# Shaping a minibinder against an ImmA/IrrE family metallo-endopeptidase

The target, an ImmA/IrrE family metallo-endopeptidase from Planococcaceae: MSYTYNATEDYLNNFFQSIDIYSPQHLDLEEIAYRTGLSVLYMPTEAMNIKNTIILDERSTDAEQWQDFGHELCHALWHFGNQITMPMPYQVYQENKSNNFAQYACIPSFMLKQITLPDNENEAVWLIMETFGVTRPFAEKRLRQYIQNMIYG

The starting design, a minibinder of 74 residues: MGYIFRDSGLSPEDREKLERVVKRFFSRLRERGRIYNPTEEEIEEAIEDIEEEFGEDAEEAKEVFRDWVRELYN

This is the structural model for those sequences.
Amino acid sequence: MSYTYNATEDYLNNFFQSIDIYSPQHLDLEEIAYRTGLSVLYMPTEAMNIKNTIILDERSTDAEQWQDFGHELCHALWHFGNQITMPMPYQVYQENKSNNFAQYACIPSFMLKQITLPDNENEAVWLIMETFGVTRPFAEKRLRQYIQNMIYG
Amino acid sequence: MGYIFRDSGLSPEDREKLERVVKRFFSRLRERGRIYNPTEEEIEEAIEDIEEEFGEDAEEAKEVFRDWVRELYN
């Protein structure tokens, strides 16, 4: 069964390639920010984006901060005009501005595709959590998206 | 820890001081509903905080802060 990338996945494949990120061990929010010309500031407040600055909640866990970074990255790339060669298309922004971008950004499909996932759902979710540094609900949602695309895409 | 002043020329200690000022600046703006549109008076409040934190050595930090605010909001 083949896996066909949607528009968001295609954008992120090219985005990560443009900043030399190819594997889960490369997924480091501060390094991603550095390579894209974004700034990160930690404060005891909910995550937000102001132009090229992403504020992360210092009270949150590492996994929660990573997920919040993925969410705010959508807004930052759209508003900042992407300082690399891959500006974000309007369709990608409109489809993702609420919450879906983080799922693909924190757990990129081309990386997930390289992993042999166990047949047992709980084991697959745990492997995604460990590999990509995300929470269980986040990994569960991503796995459902991935399986659904694999079956119907 | 953030790194918003890493290219500024300030010492690591001075960058930490200025980052504390930035955190207070954003906290005040957020409380007042002006995080995206600070007034000149609010910018000057942060300048006063810099003078307090840095004392006689404040001039470089004030310049760095003003440049940063200009870049962020313009």

The site centers on target strands carrying Leu41, Met43, Met48, Ile50, Thr53 and Ile55. Beside them lie the loop residues Thr45, Lys51 and Asn52 and the helical residues Glu30 and Tyr34. The binder meets this surface with its N-terminal loop, its first helix and the loop that follows, and the end of its third helix.

All structures and outcomes here come from computer modelling, and none has been measured in a laboratory. Each trial makes one or more substitutions in the parent, the best design so far, and is compared with it.

## Trial 1: L72N

Leu72, in the binder's third helix, rests against the target's Ile50. What happens when it becomes a polar asparagine?

The substitution is predicted to strengthen binding, and this design becomes the parent. Asn72 hydrogen-bonds to the backbone of target Asn52 and Thr53 and to the Thr53 side chain. The binder's Tyr73 now covers Ile50, its Trp68 bonds to Thr53, and its Ile4 reaches Ser39. An amide probably suits this polar edge better than leucine, which cannot make side-chain hydrogen bonds.

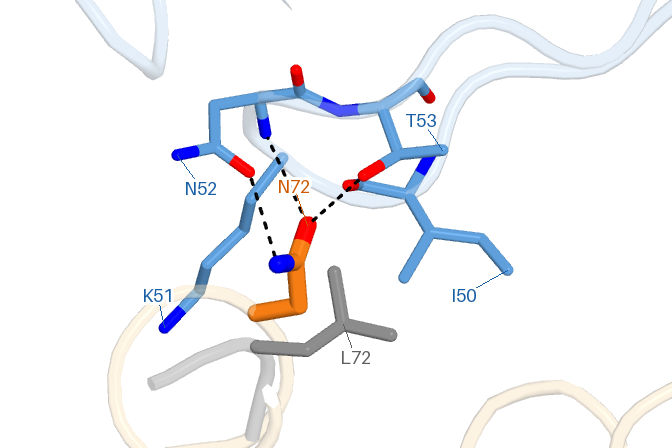
L72N beside target Ile50, Lys51, Asn52 and Thr53, with the old side chain in gray, the new one in orange and target residues in blue. Here and below, any dashes link polar atoms that lie close in one sampled model; some don't hold up in repeat predictions, and the text doesn't count them.

## Trial 2: Y73F

The binder's Tyr73 lies on target Ile50. Does its hydroxyl matter?

With phenylalanine here, predicted binding is about the same, and the parent stays. Phe73 still touches Ile50, suggesting that the ring is enough for this contact. The binder's Tyr36 also reaches target Met48, to no evident benefit.

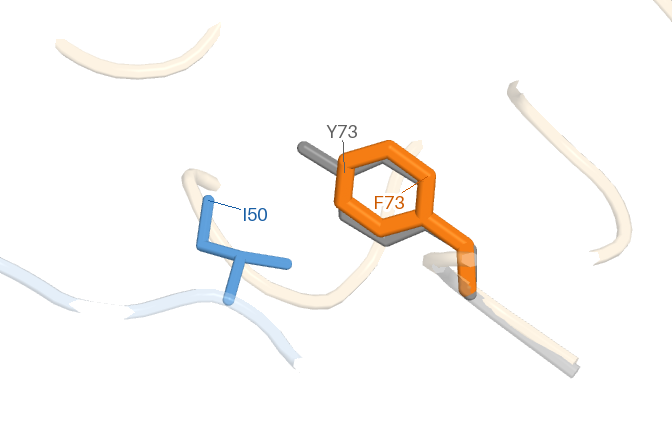
Y73F next to target Ile50.

## Trial 3: R30I

Arg30, in the binder's first helix, leans on target Thr45 and hydrogen-bonds to it. How does isoleucine compare?

It is predicted to strengthen binding greatly, and it is carried forward. Ile30 loses the hydrogen bond but stays against Thr45. With the target's Met43 and Met48 nearby, a compact nonpolar side chain plausibly fits better than a long, charged one that is costly to pull out of water.

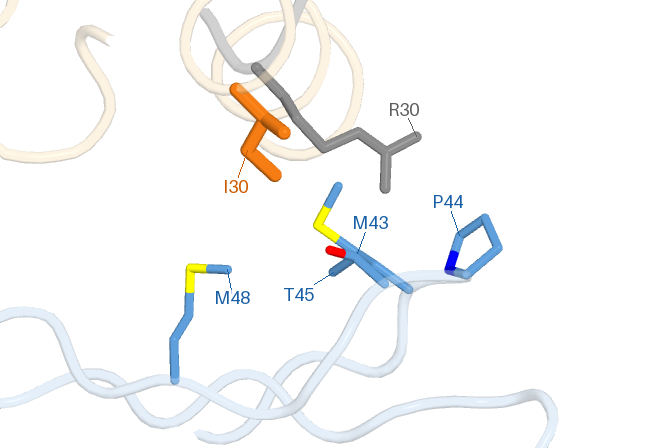
R30I among target Met43, Pro44, Thr45 and Met48.

## Trial 4: A58P

Ala58, in the binder's third helix, has no lasting contact with the target. What does a proline do here?

Very little changes in predicted binding, so the parent is kept. Pro58 is also clear of the target. Proline often disrupts helices, but this position appears to accommodate it.

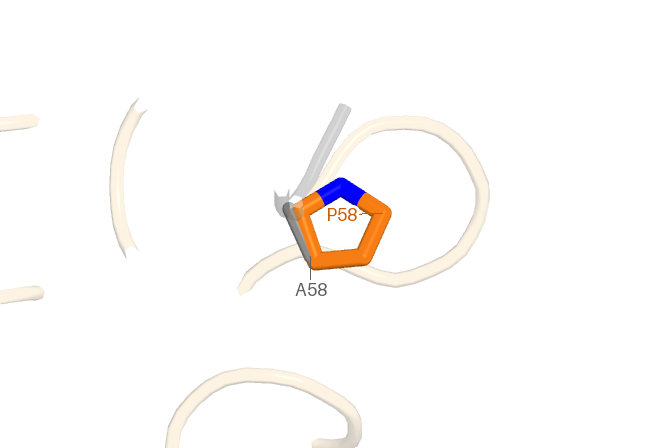
A58P, with no target residue close enough to be drawn.

## Trial 5: W68F and N74E

The binder's Trp68 hydrogen-bonds to target Thr53, and the backbone of its terminal Asn74 bonds to Lys51. What follows from a smaller ring at 68 and an acid at 74?

Together they are predicted to strengthen binding, and both enter the parent. Phe68 only grazes Ser39 and Thr53, and Glu74 hardly meets Lys51. The binder's Asn72 loses a hydrogen bond to Asn52, while its Ile30 gains contact with Met48. The binder may settle better onto the nonpolar patch, but the contacts give no clear explanation, and neither substitution can be credited alone.

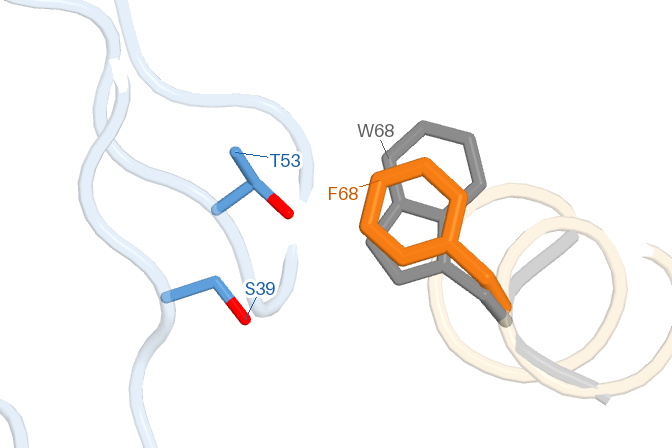
W68F near target Ser39 and Thr53.

## Trial 6: K23E and E40D

Lys23, in the binder's first helix, touches target Met43 and hydrogen-bonds to the backbone of Tyr42. The binder's Glu40, in the second helix, is away from the interface. What if the first reverses its charge and the second shortens to aspartate?

The pair leaves predicted binding essentially unchanged and is not adopted. Glu23 keeps the Met43 contact without the hydrogen bond, and Asp40 stays clear of the target. The bond to Tyr42 therefore seems dispensable.

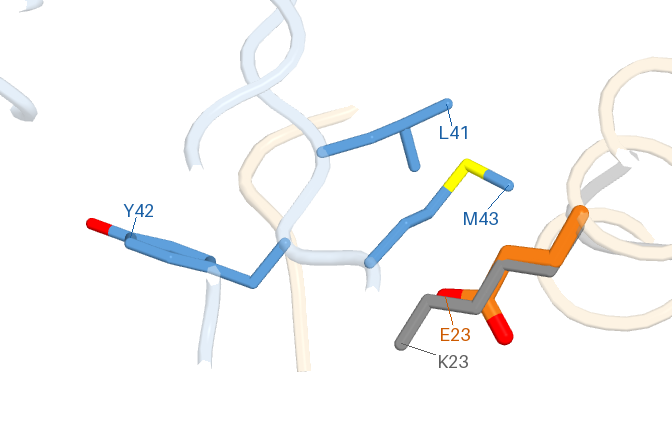
K23E alongside target Leu41, Tyr42 and Met43.

## Trial 7: F26H and I35M

Phe26, in the binder's first helix, nestles among target Leu41, Met43, Ile50 and Ile55, while the binder's loop residue Ile35 touches Ile50. How do histidine and methionine fare in their places?

This combination is predicted to weaken binding severely, and the parent stands. His26 retains only Met43. Met35 reaches both Met48 and Ile50, but the binder's Ile30 loses Met48. New peripheral contacts, including a salt bridge from binder Arg6 to target Glu31, do not compensate. A smaller, more polar ring in the hydrophobic center is the likeliest cause, though the two substitutions are not tested separately.

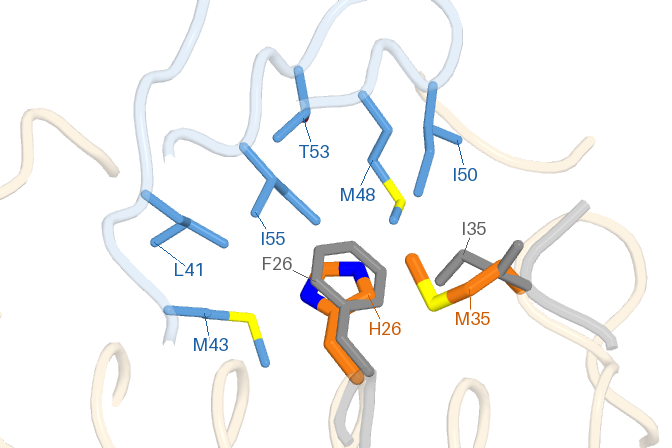
F26H and I35M against target Leu41, Met43, Met48, Ile50, Thr53 and Ile55.

## Trial 8: Y3L

Tyr3, in the binder's N-terminal loop, lies against target Glu30 and forms a backbone-to-backbone hydrogen bond with Val40. What difference does leucine make?

Hardly any to predicted binding, so Tyr3 remains. Leu3 preserves both interactions and adds contact with Ala33 and Tyr34. An aromatic ring is apparently not required here.

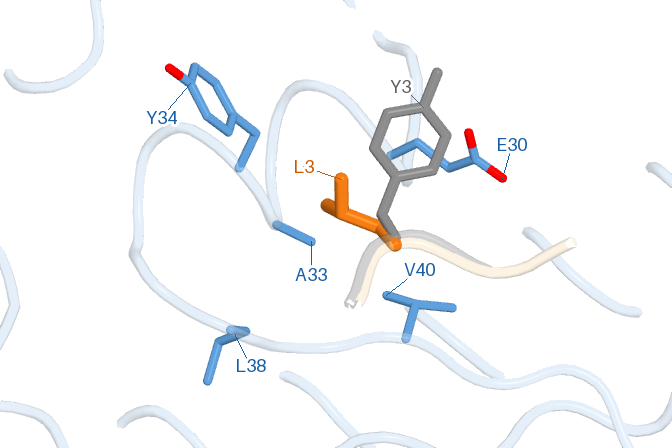
Y3L with target Glu30, Ala33, Tyr34, Leu38 and Val40.

## Trial 9: Y3W and E71K

Binder Tyr3 again starts against Glu30 and Val40, and the backbone of binder Glu71 hydrogen-bonds to target Asn52. What comes of tryptophan at 3 with lysine at 71?

Predicted binding holds roughly level, and the parent is retained. Trp3 touches Glu30 without the Val40 bond, and Lys71 simply rests on Asn52. The binder's Arg6 forms a salt bridge with Glu31 and its Asp7 bonds to Tyr34, while its Ile30 loses Met48. These shifts may cancel, or each may matter little.

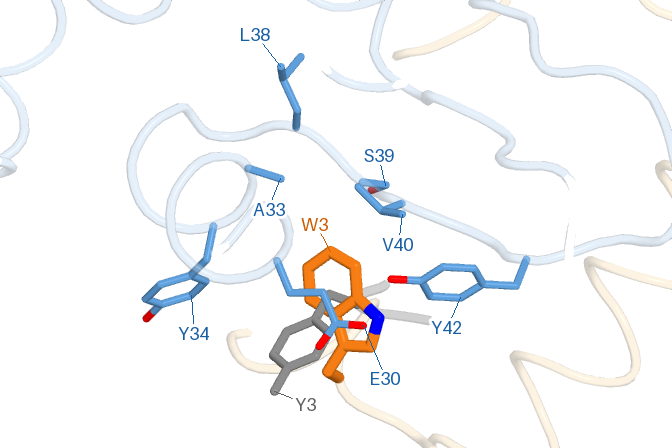
Y3W near target Glu30, Ala33, Tyr34, Leu38, Ser39, Val40 and Tyr42.

## Trial 10: I30S

The binder's Ile30 sits against target Thr45 and Met48. What is the effect of a small, polar serine?

Serine is predicted to weaken binding and is set aside. Ser30 makes no lasting contact with the target. Removing the arginine's charge is thus probably only part of the earlier gain, since the position also seems to need enough nonpolar bulk to reach the surface.

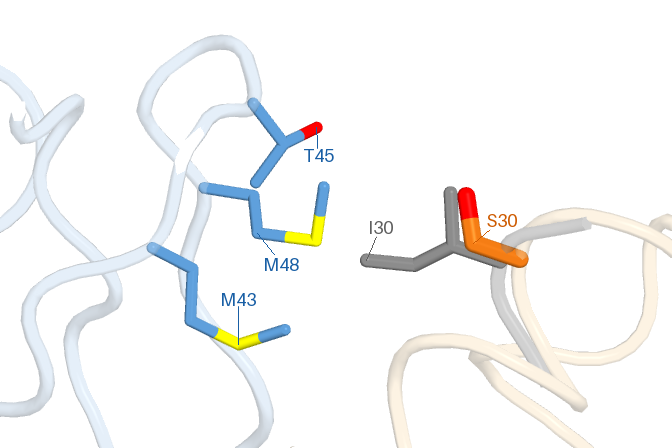
I30S facing target Met43, Thr45 and Met48.

## Trial 11: M1H and R6G

The binder's Met1 brushes target Glu30 and Tyr42, and its Arg6 lies on Tyr34. How does the design respond to histidine at 1 and glycine at 6?

The prediction shows no appreciable change in binding, and neither is kept. Both new residues are out of steady contact with the target, while the backbone of binder Glu74 bonds to Lys51. The two original side chains seem to contribute little.

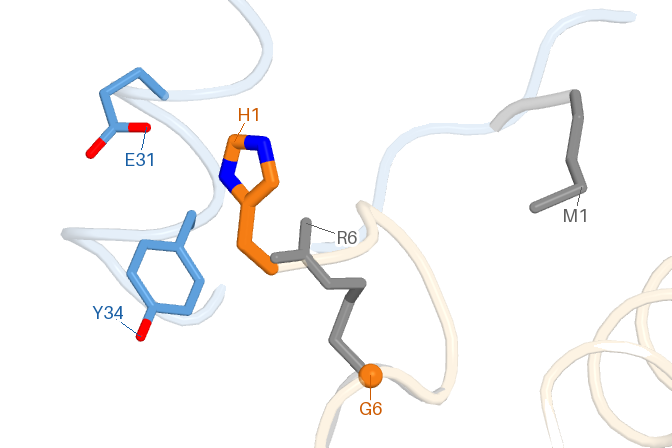
M1H and R6G with target Glu31 and Tyr34, the old binder laid onto the new pose.

## Trial 12: S27V

Ser27, in the binder's first helix, makes only glancing contact with target Met43. What would valine do?

Valine is predicted to weaken binding, so serine stays. Val27 is no more engaged with Met43, and the binder's Ile30 loses Met48. A branched side chain might disturb the helix or its seating. However, the same contact disappears in trial 9 with no net penalty, so the cause is uncertain.

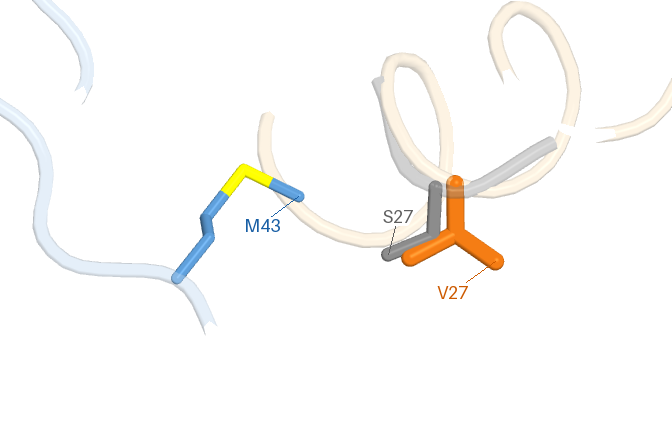
S27V beside target Met43.

## Trial 13: I35Y

The binder's Ile35 reaches from its loop to target Ile50. How does a large aromatic side chain behave there?

The substitution is predicted to weaken binding and is dropped. Yet Tyr35 touches both Met48 and Ile50, and the backbone of binder Glu74 bonds to Lys51. The contacts do not explain the loss, although the ring may fit awkwardly or strain the loop. Touching more of the target need not mean fitting it better.

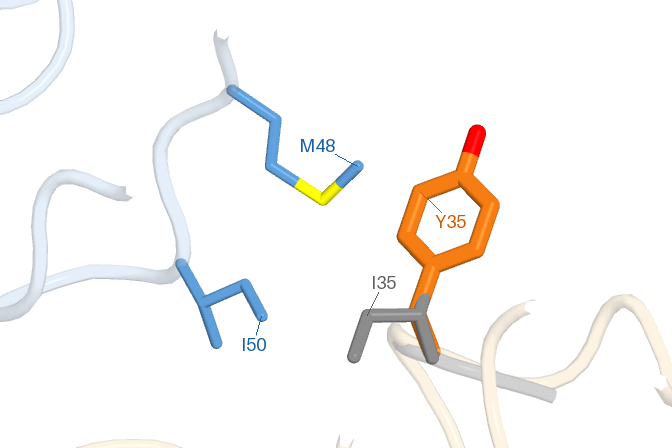
I35Y against target Met48 and Ile50.

## Trial 14: G2V and E71D

The binder's Gly2 skims target Val40 and Tyr42, and its Glu71 bonds through the backbone to Asn52. What results from valine at 2 and aspartate at 71?

Binding is predicted to be much as before, and the parent carries on. Asp71 keeps the backbone bond. Val2 rests on Glu30 and hydrogen-bonds to it through its backbone, while binder Tyr3 lets go of Glu30 and Val40. The binder's Arg6 and Asp7 engage Glu31 and Tyr34, respectively. The N-terminal loop appears to have several comparable ways of lying on the target.

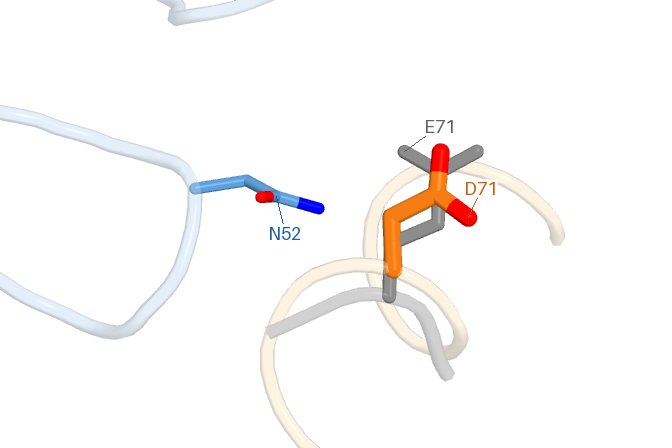
E71D next to target Asn52.

## Trial 15: I30W

Binder Ile30 spans target Thr45 and Met48. What happens with tryptophan, the largest side chain?

It is predicted to weaken binding, leaving isoleucine in place. Trp30 touches Met48 but loses Thr45, and the Glu74 backbone bond to target Lys51 returns. The broad, rigid ring probably cannot settle where isoleucine does, so shape seems to count along with hydrophobicity.

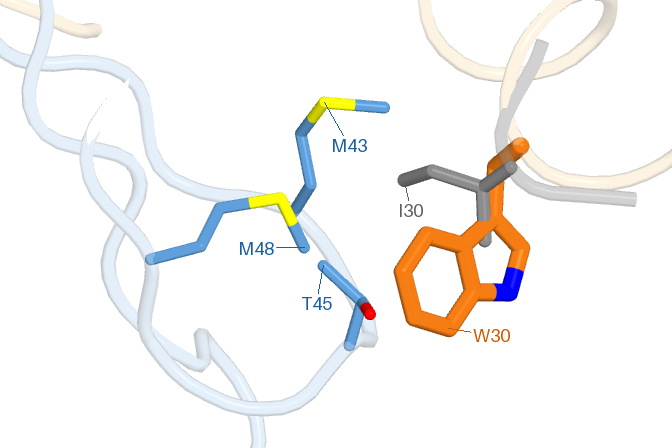
I30W among target Met43, Thr45 and Met48.

## Trial 16: Y3N

In the parent, Tyr3 has its ring on target Glu30 and its backbone paired with Val40. How does a small amide compare?

The two are about even in predicted binding, and tyrosine is retained. Asn3 touches Tyr34 and Ser39 and hydrogen-bonds to the backbone of Leu38 and Val40. The binder's Arg6 and Asp7 again meet Glu31 and Tyr34. Position 3 evidently accepts very different chemistries, perhaps because the loop can rearrange.

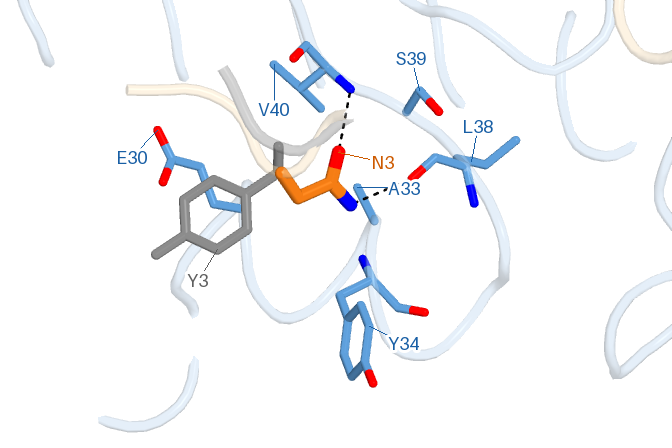
Y3N with target Glu30, Ala33, Tyr34, Leu38, Ser39 and Val40.

## Trial 17: I30L

The binder's Ile30 touches target Thr45 and Met48 with a side chain that branches close to the backbone. Does moving the branch outward, as in leucine, matter?

Predicted binding is nearly the same, and the parent is unchanged. Leu30 keeps both contacts, and the backbone of binder Glu74 bonds to Lys51. Taken with arginine, serine and tryptophan, this points to a preference for a medium-sized aliphatic side chain.

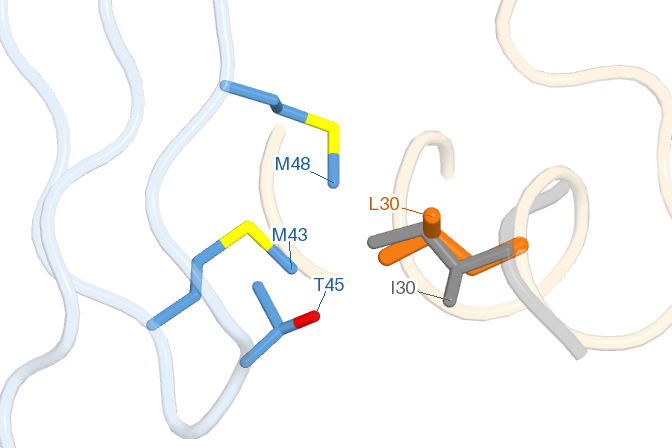
I30L facing target Met43, Thr45 and Met48.

## The final design

The best design overall comes from trial 5 and carries R30I, W68F, L72N and N74E. It is predicted to bind far more strongly than the starting design, and its interface is modelled with confidence.

Its sequence: MGYIFRDSGLSPEDREKLERVVKRFFSRLIERGRIYNPTEEEIEEAIEDIEEEFGEDAEEAKEVFRDFVRENYE

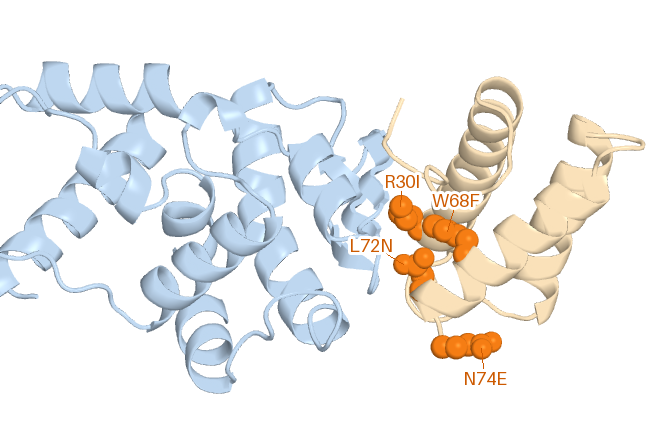
The whole final complex, with the target in pale blue, the binder in pale orange and the side chains that differ from the start as orange spheres.

## What this target wants from a binder

The predictions favor a close-fitting nonpolar center. The binder's Phe26 covers target Leu41, Met43, Ile50 and Ile55, and position 30 does best with isoleucine or leucine against Thr45 and Met48. Around target Ile50 sit the binder's Ile35, Tyr36 and an aromatic ring at 73, which can be tyrosine or phenylalanine.

At the polar edge, they favor asparagine at binder position 72, bonding to target Asn52 and Thr53. Phe68 and Glu74 are supported only as a pair. The N-terminal loop and positions 23, 40, 58 and 71 tolerate the substitutions tried, with no predicted gain.

The predictions argue against arginine, serine or tryptophan at binder position 30, valine at 27, tyrosine at 35, and histidine at 26 combined with methionine at 35. They favor getting size and shape to match the hydrophobic patch over collecting extra contacts around its rim.